A nanobody against the Fe-S cluster assembly ATPase SufC

The starting design is a nanobody that lies across a largely helical face of SufC and a neighbouring loop. Every structure here is computed, and every verdict on binding is inferred from those predictions rather than measured. Residues are numbered sequentially along each chain, not by an antibody scheme.

Target sequence: MLSIKNLQASVGDKAILKGINLEVKAGEVHAIMGPNGSGKSTLSNVLAGRENTTVTGGSVTYQGKDLLALAVEERAREGVFLAFQYPVEIPGVGNVYLLKAALNAQRKHRGLPELDAMDFLALVKDKMKLMEMNESMLYRAVNEGFSGGEKKRNEILQMVVLEPSLAILDETDSGLDIDALKVVSHGVNSLRSPERAMILVTHYQRLLDYIKPDFVHVLSDGRIQRSGGPELALELEREGYAWVGDAKNAGVVAP

Starting nanobody: QVQLVESGGGLVQAGGSLRLSCAASGLTDSLNFMGWFRQAPGKEREFVAAIDLDGIANYADSVKGRFTISRDNSKNTQYLQMNSLKPEDTAVYYCAAVRVLGGYPNLVVRYWGQGTQVTVSS

A model of the two together, with the target as the first chain:
Amino acid sequence: MLSIKNLQASVGDKAILKGINLEVKAGEVHAIMGPNGSGKSTLSNVLAGRENTTVTGGSVTYQGKDLLALAVEERAREGVFLAFQYPVEIPGVGNVYLLKAALNAQRKHRGLPELDAMDFLALVKDKMKLMEMNESMLYRAVNEGFSGGEKKRNEILQMVVLEPSLAILDETDSGLDIDALKVVSHGVNSLRSPERAMILVTHYQRLLDYIKPDFVHVLSDGRIQRSGGPELALELEREGYAWVGDAKNAGVVAP
Amino acid sequence: QVQLVESGGGLVQAGGSLRLSCAASGLTDSLNFMGWFRQAPGKEREFVAAIDLDGIANYADSVKGRFTISRDNSKNTQYLQMNSLKPEDTAVYYCAAVRVLGGYPNLVVRYWGQGTQVTVSS
């Protein structure tokens, strides 16, 4: 599914990723954890194809393709999802119809018929029911636009509707908000399948109590320092990142 | 590169009608949304109308019932039929379009035409 070999990247002039090695198979859920400044968000941004990072070395293979050679929209058509940005506001265009346009772009790329507005809204209603989301959210999406307070629910709804082959969830900004933990965990658990891979980027160990990843990786100073099963998250909860932050930790703050 | 070419502007008396056209070129795919904005002298550009690929249209309150937007997806062309024109409709009318990039609803490209003058005399 995804193979990262010696990935190096910078933000501006500062080297942030200093040789990342990671193998992700279809059906697996991987958690990337580490202290602030470890490069977690830089890794998610590189995989997303965001322009604020520069790849300086290594390779990333996604489903046999060079991911780094694909533009952001090509990655999305190939089934890569990033949940880190609220849809833009465009006068005269409801936010739910931007999601319809995105889904139909994917369906067309896969040789599937495009959905009309009625079929699309029925799909969204079914996904919202599965996710136990309030149907009033759909009314607002059709008639108004999502408020900033519904941002996490919108991100997860987009993921569930788009049904990606690889989902990358950057939860470094989520904090300990119980509503966010529930929404993210429900979305990830509902989308677990043998054909789908997921990468969670977080420093909050409590999120992993709800999701239970197959693998946990500790990112420090631009490198994966330790990998293990879900037990590693419990170890980090008890001991913190003290072993990573010991006297030898002089790394650059990640953007 | 997408290019938007506008036509149909001009001078008309109040109560009259005009039909604006905007043809898009430089794409193999249809634009997800097409629309019109207008800017009167000394004022900010304001939304007039938009239409999606399915023909679902939205209008500014000031033009509802008088203006009709339509599109021909096979020609990548949109039309704005302006009826019952008022002097306050006088403005430069800009063709606009939006393309949603790939499968990301928050990744869009916006395109603008050069504008066409509409003048409604009393």
């Amino acid at each position: 599914m995804l193979s990262i070999k010696n990935l190096q990247a910078s933000v501006g002039d500062k080297a942030i990723l200093k040789g990342i090695n990671l193998e992700v198979k279809a059906g697996e859920v991987h958690a990337i954890m580490g202290p602030n400044g470890s490069g977690k968000s830089t890794l998610s941004n590189v995989l997303a194809g965001r322009e604020n990072t520069t790849v300086t070395g290594g390779s990333v293979t996604y489903q046999g393709k060079d991911l780094l050679a694909l533009a952001v929209e090509e990655r999305a058509r190939e089934g890569v999802f990033l949940a880190f940005q609220y849809p833009v506001e465009i006068p005269g265009v409801g936010n739910v119809y931007l999601l319809k346009a995105a889904l139909n772009a994917q369906r067309k790329h896969r040789g599937l018929p495009e959905l009309d507005a009625m079929d699309f809204l029925a799909l969204v209603k079914d996904k919202m029911k599965l996710m136990e989301m309030n149907e009033s959210m759909l009314y607002r999406a059709v008639n108004e636009g999502f408020s900033g307070g519904e941002k996490k629910r919108n991100e997860i709804l987009q993921m569930v509707v788009l049904e990606p082959s690889l989902a990358i969830l950057d939860e470094t900004d989520s904090g300990l908000d119980i509503d966010a933990l529930k929404v993210v965990s429900h979305g990830v658990n509902s989308l677990r399948s043998p054909e789908r891979a997921m990468i969670l980027v977080t420093h909050y160990q409590r999120l992993l109590d709800y999701i239970k990843p197959d693998f946990v990786h500790v990112l420090s100073d631009g490198r994966i320092q330790r990998s293990g099963g879900p037990e590693l998250a419990l170890e980090l909860e008890r001991e913190g990142y003290a072993w990573v932050g010991d006297a030898k930790n002089a790394g650059v703050v990640a953007p | 590169q997408v290019q938007l070419v506008e036509s149909g502007g001009g001078l008309v008396q109040a109560g009259g009608s005009l039909r604006l056209s905007c043809a898009a070129s430089g794409l193999t795919d249809s634009l997800n949304f097409m629309g019109w904005f207008r800017q009167a002298p000394g004022k900010e550009r304001e939304f007039v109308a938009a239409i999606d690929l399915d023909g679902i249209a939205n209008y500014a309150d000031s033009v509802k019932g008088r203006f009709t937007i339509s599109r021909d997806n096979s020609k990548n062309t949109q039309y704005l039929q302006m009826n019952s024109l008022k002097p306050e409709d006088t403005a430069v009318y800009y063709c606009a379009a939006v393309r949603v990039l790939g499968g990301y609803p928050n990744l869009v490209v916006r395109y603008w035409g050069q504008g066409t003058q509409v003048t409604v005399s009393s």

The binder's framework residues Phe37 and Phe47 rest on the target's loop at Pro91, and its Asn58 hydrogen-bonds to the backbone of target Gly92. From CDR1, Phe33 lies against target Val93, Tyr97 and Leu98. From CDR2, Asp52 and Asp54 form salt bridges with target Lys100. CDR3 spreads over the helices, from target Val72 and Glu73 to Leu98, Ala102 and Gln158. Each step makes replacements in the parent sequence, the best design so far, and is judged against it.

Step 1. Three binder replacements come together: aspartate 29 to serine, phenylalanine 33 to arginine and valine 108 to leucine. Asp29 has no steady contact, Phe33 touches target Val93, Tyr97 and Leu98, and Val108 touches target Ile90. For predicted binding, the set is strongly detrimental, and the parent sequence stands. No reliable complex emerges. Putting a charge against a hydrophobic patch is a plausible cause, though Arg33 is not tested alone.

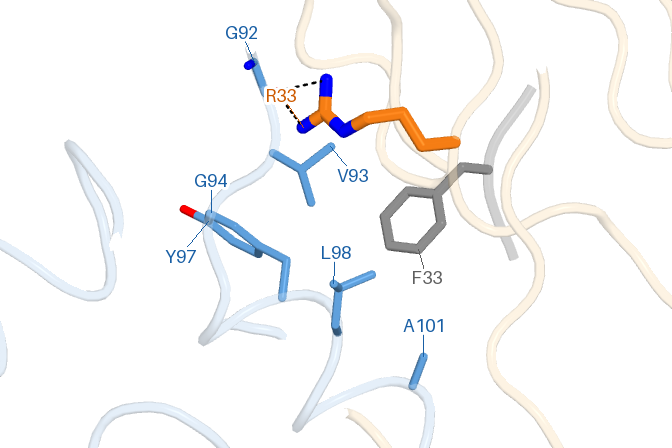
Phenylalanine 33 to arginine beside target Val93, Tyr97 and Leu98, with the old side chain gray, the new one orange and the target's residues blue. The close-ups each come from a single predicted structure, whose polar contacts are dashed; some don't hold up in repeat predictions, and the text doesn't count them.

Step 2. The replacement is leucine 101 to lysine, at a CDR3 position that leans on target Glu73. Our model estimates that it boosts binding, and the variant becomes the parent sequence. Lys101 keeps the contact and adds a salt bridge to Glu73. Lysine probably suits the site because its hydrocarbon stem can pack as leucine does while its tip answers the acid's charge.

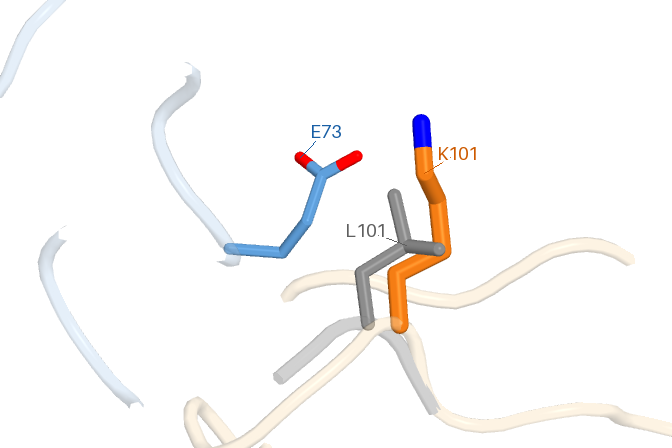
Leucine 101 to lysine beside target Glu73.

Step 3. The binder takes phenylalanine 33 to isoleucine, tyrosine 104 to alanine and valine 109 to tyrosine. Phe33 covers its hydrophobic patch, Tyr104 touches target Ala76, and Val109 has no regular partner. The changes seem to hurt predicted binding and are dropped. The binder shifts: Ile33 misses target Leu98, Ala104 only grazes the surface, and Asp52 loses its salt bridge. Tyr109 does reach target Ile90 and the backbone of Pro91, but trimming two aromatic side chains may cost more than this repays.

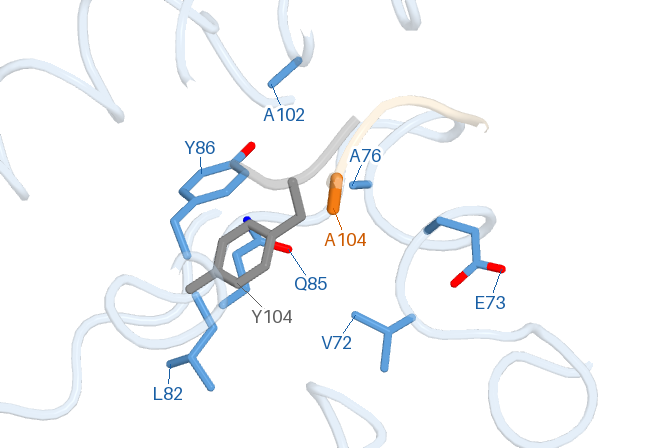
Tyrosine 104 to alanine near target Val72, Glu73 and Ala76.

Step 4. The replacement is proline 105 to isoleucine. The proline sits in a mostly hydrophobic pocket formed by target Leu98, Leu99, Ala102 and Gln158. For modelled binding, it is severely detrimental and is discarded. The binder no longer has a dependable placement. Isoleucine is hydrophobic too, so the loss may reflect its branched shape or the removal of proline's restraint on the loop.

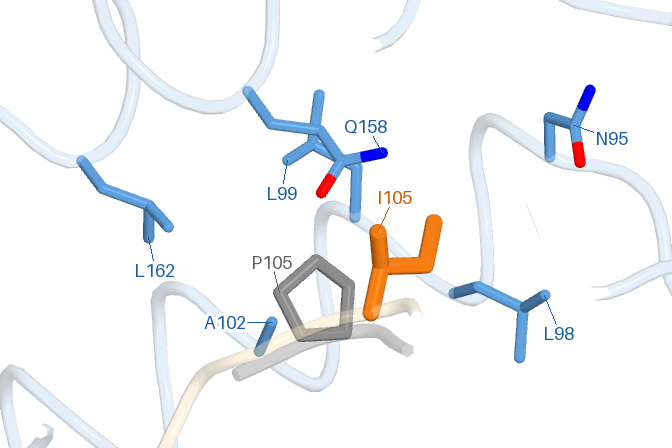
Proline 105 to isoleucine among target Leu98, Leu99, Ala102 and Gln158.

Step 5. The same pocket residue is changed again, proline 105 to tryptophan. Our model estimates that this greatly diminishes binding, so proline stays. Again there is no trustworthy complex to inspect. With the loop arranged as in this parent sequence, the pocket probably cannot take so large a ring.

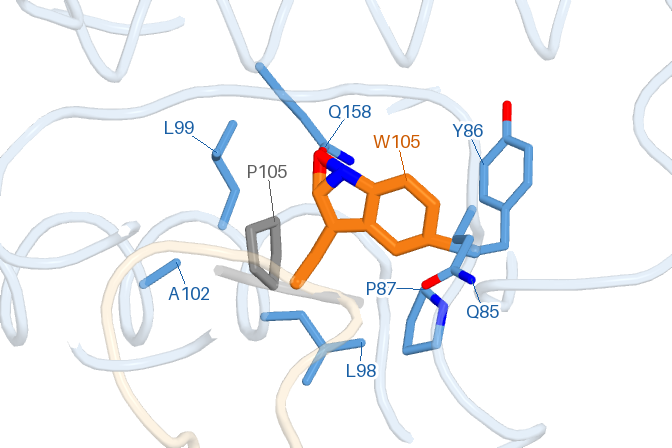
Proline 105 to tryptophan near target Pro87, Leu98, Leu99 and Gln158.

Step 6. The replacements are phenylalanine 33 to glutamate, aspartate 52 to glutamate and glycine 103 to proline. Phe33 lies on target Val93, Tyr97 and Leu98, Asp52 pairs with target Lys100, and the backbone of Gly103 hydrogen-bonds to target Gln106. The changes seem to hurt badly in the prediction, and none is kept. The model cannot settle on a pose. A charge at position 33 is again suspect, but proline could also distort CDR3.

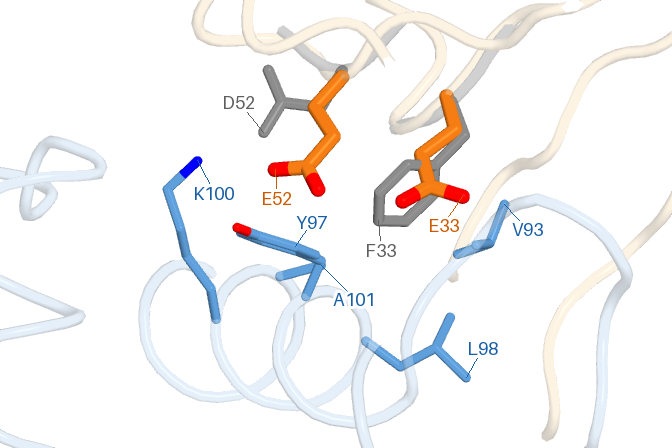
Phenylalanine 33 to glutamate and aspartate 52 to glutamate, laid onto the parent's pose near target Tyr97, Leu98 and Lys100.

Step 7. The binder takes leucine 31 to phenylalanine, lysine 101 to arginine and glycine 103 to tyrosine. Leu31 has no steady contact, Lys101 pairs with target Glu73, and Gly103 bonds to target Gln106. For predicted binding, the combination is detrimental, and the parent sequence stands. In a shifted pose, Tyr103 enters the pocket at target Leu98 and Leu99 and hydrogen-bonds to Gln158, while the binder's Pro105 moves toward target Val88. Phe31 finds no partner, and Arg101 only brushes Glu73. The lost salt bridge or the fit of the rigid ring could offset the new packing.

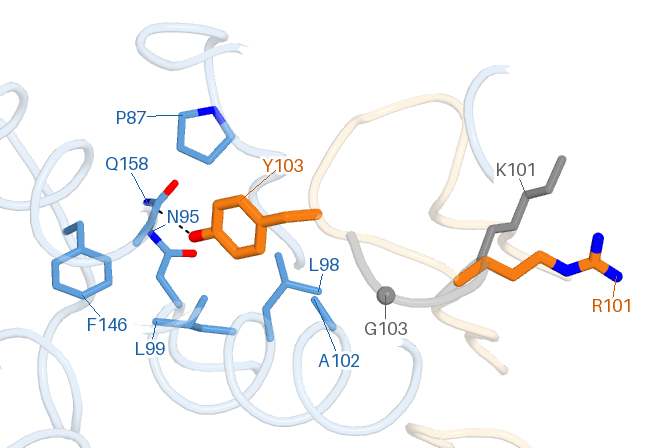
Glycine 103 to tyrosine and lysine 101 to arginine, with the old binder laid onto the new pose near target Leu98, Leu99 and Gln158.

Step 8. The replacements are aspartate 52 to threonine, glycine 103 to methionine and valine 109 to tyrosine. Asp52 pairs with target Lys100, Gly103 bonds to target Gln106, and Val109 makes no lasting contact. Our model estimates that together they boost binding, and all pass into the parent sequence. The pose shifts, and Met103 fills the pocket lined by target Phe81, Leu98, Leu99, Ala102, Gln158 and Leu162, while the binder's Pro105 leaves Leu98. Thr52 gives up the salt bridge and, with binder Ile56, packs against target Tyr97. Tyr109 lies on target Ile90 and Pro91 and hydrogen-bonds to the latter's backbone. Flexible methionine may fit the pocket better than tyrosine, but the credit belongs to the set.

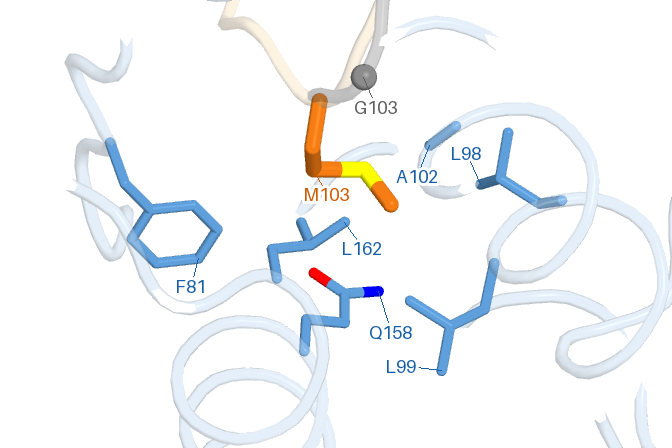
Glycine 103 to methionine, with the old binder laid onto the new pose among target Phe81, Leu98, Leu99 and Leu162.

Step 9. The binder takes threonine 52 to leucine, asparagine 58 to histidine and asparagine 106 to arginine. Thr52 touches target Tyr97, Asn58 bonds to the backbone of target Gly92, and Asn106 skims target Glu51 and Val72. The changes seem to hurt predicted binding severely and are dropped. No convincing pose remains. Each new side chain is larger, so crowding is possible, as is loss of the bond to Gly92.

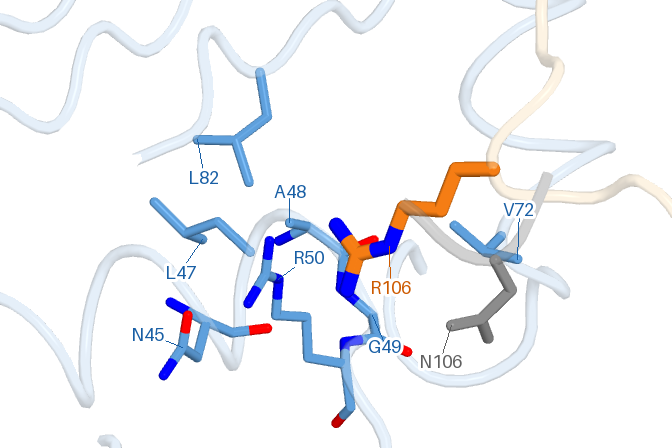
Asparagine 106 to arginine, laid onto the parent's pose near target Ala48, Arg50 and Val72.

Step 10. The replacements are isoleucine 56 to leucine, lysine 101 to arginine and glycine 102 to aspartate. Ile56 rests on target Tyr97, Lys101 lies on target Glu73 near the like charge of Arg77, and Gly102 lightly touches target Ala102, Ala105 and Gln106. For modelled binding, the set is strongly detrimental and is not retained. The placement becomes uncertain. Aspartate may be hard to bury against the helices, and arginine may be repelled by Arg77.

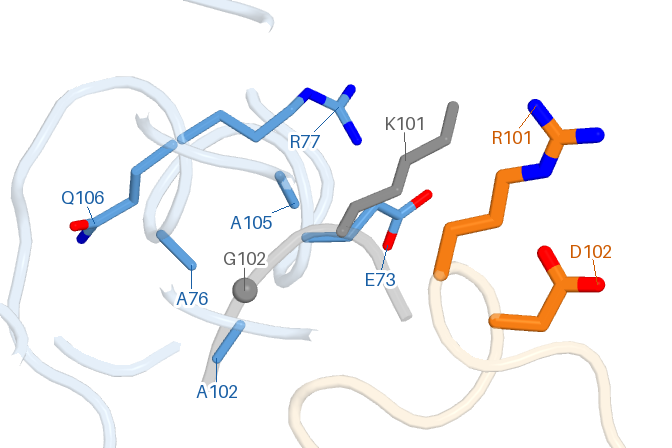
Lysine 101 to arginine and glycine 102 to aspartate near target Glu73, Ala76, Arg77 and Ala105.

Step 11. The binder takes alanine 50 to aspartate, glycine 102 to proline and methionine 103 to alanine. Ala50 touches target Gly92, Gly102 skims the helix at target Ala105, and Met103 occupies the pocket. Our model estimates that these sharply diminish binding, so the parent sequence stands. It finds no reliable complex. Emptying the pocket is a likely cost, although a buried acid or a constrained loop could also contribute.

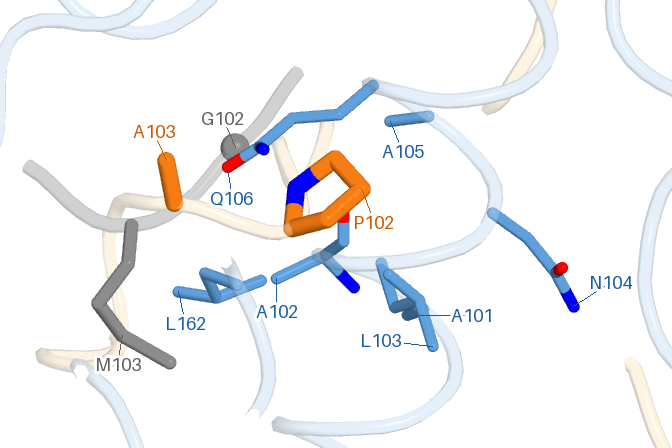
Methionine 103 to alanine and glycine 102 to proline, laid onto the parent's pose near target Ala102, Ala105 and Leu162.

Step 12. The replacements are asparagine 32 to glutamine, lysine 101 to arginine and glycine 102 to methionine. Asn32 touches target Ala101, Lys101 lies on target Glu73, and Gly102 sits close to target Ala105. The changes seem to hurt predicted binding greatly and are discarded. Without a dependable pose the cause is unclear, but position 102 may lack room for a long side chain.

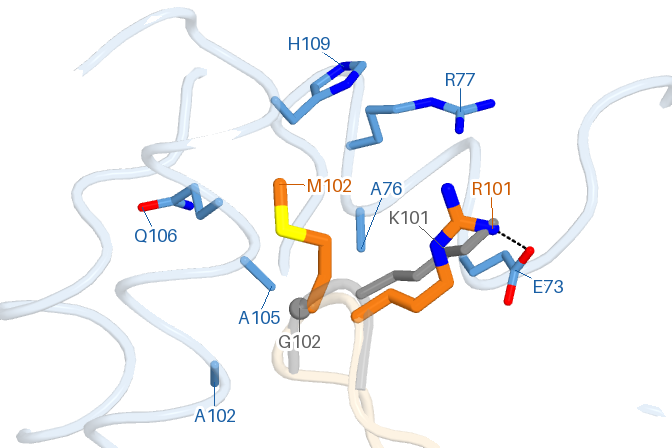
Glycine 102 to methionine and lysine 101 to arginine near target Glu73, Ala76, Arg77 and Gln106.

Step 13. The binder takes leucine 53 to aspartate, glycine 102 to alanine and proline 105 to tryptophan. Leu53 has no steady contact, Gly102 grazes the helix, and Pro105 now rests on target Arg50. For predicted binding, the combination is beneficial, and it becomes the parent sequence. Asp53 stays clear of the target, and Ala102 meets target Ala76. Trp105 spreads over target Arg50, Glu51 and Val72 and hydrogen-bonds to the backbone of Ala48. The same tryptophan fares poorly in step 5, when position 105 faces the pocket. With Met103 there instead, the ring probably has room on a different surface, though its share of the gain is not isolated.

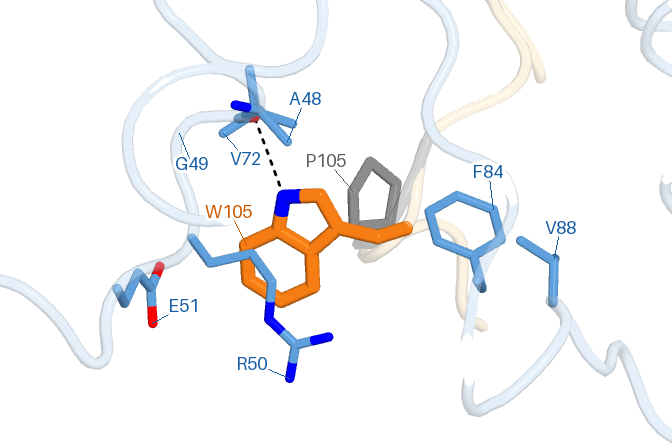
Proline 105 to tryptophan beside target Ala48, Arg50, Glu51 and Val72.

Step 14. The replacement is alanine 102 to isoleucine, where the binder's methyl group meets target Ala76. Our model estimates that it greatly diminishes binding, and alanine is kept. Ile102 lies against target Glu73 instead, and neighbouring Met103 loses target Val88, Leu99 and Gln158. The branched side chain appears to lever the methionine partly out of its pocket.

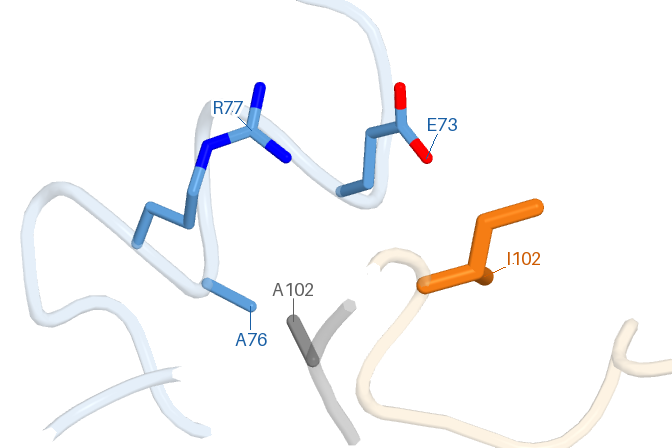
Alanine 102 to isoleucine near target Glu73, Ala76 and Arg77.

Step 15. The replacements are threonine 52 to arginine, isoleucine 56 to asparagine and valine 100 to tyrosine. Thr52 and Ile56 touch target Tyr97, and Val100 fits against target Ala101 and Ala102. The changes seem to hurt modelled binding badly, and the parent sequence stands. No credible pose is found. Packing on Tyr97 may be lost, and tyrosine may be too bulky against the helix.

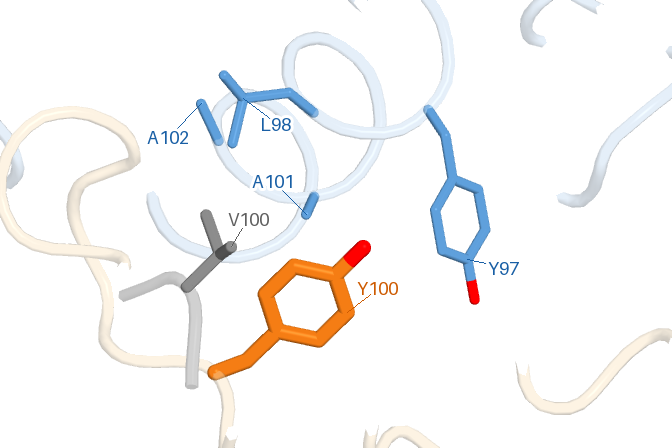
Valine 100 to tyrosine near target Tyr97, Leu98, Ala101 and Ala102.

The best design overall comes from step 13 and also carries the replacements of steps 2 and 8. It is predicted to bind far better than the start, with a confidently modelled interface.

Final nanobody: QVQLVESGGGLVQAGGSLRLSCAASGLTDSLNFMGWFRQAPGKEREFVAAITDDGIANYADSVKGRFTISRDNSKNTQYLQMNSLKPEDTAVYYCAAVRVKAMYWNLVYRYWGQGTQVTVSS

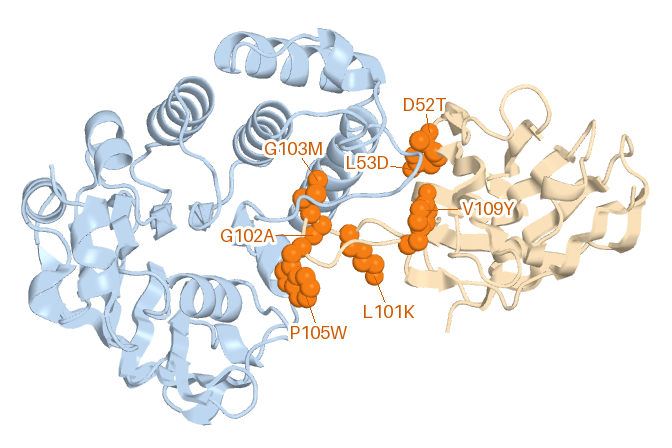
The final complex, with the target pale blue, the binder pale orange and the side chains that differ from the start as orange spheres.

The predictions favor a binder that covers this target's hydrophobic surfaces with closely fitted side chains. Methionine at binder position 103 fills the pocket around target Leu98, Leu99 and Leu162. Phe33 covers target Val93 and Tyr97, assisted on Tyr97 by compact, uncharged Thr52 and Ile56. The target's loop from Ile90 to Gly92 takes aromatic packing from Phe37, Phe47 and Tyr109, and backbone hydrogen bonds from Asn58 and Tyr109. Tyr104 and Trp105 cover target Val72, while charge is matched by Lys101 beside target Glu73 and Asp54 beside target Lys100.

The predictions disfavor bulk at binder position 102, and replacing Pro105 with a larger residue while it still occupies the pocket. Charge at 33 or 50, arginine at 101, long side chains at 52 and a large ring at 100 also appear only in poorer designs, though always alongside other replacements, so these are weaker warnings.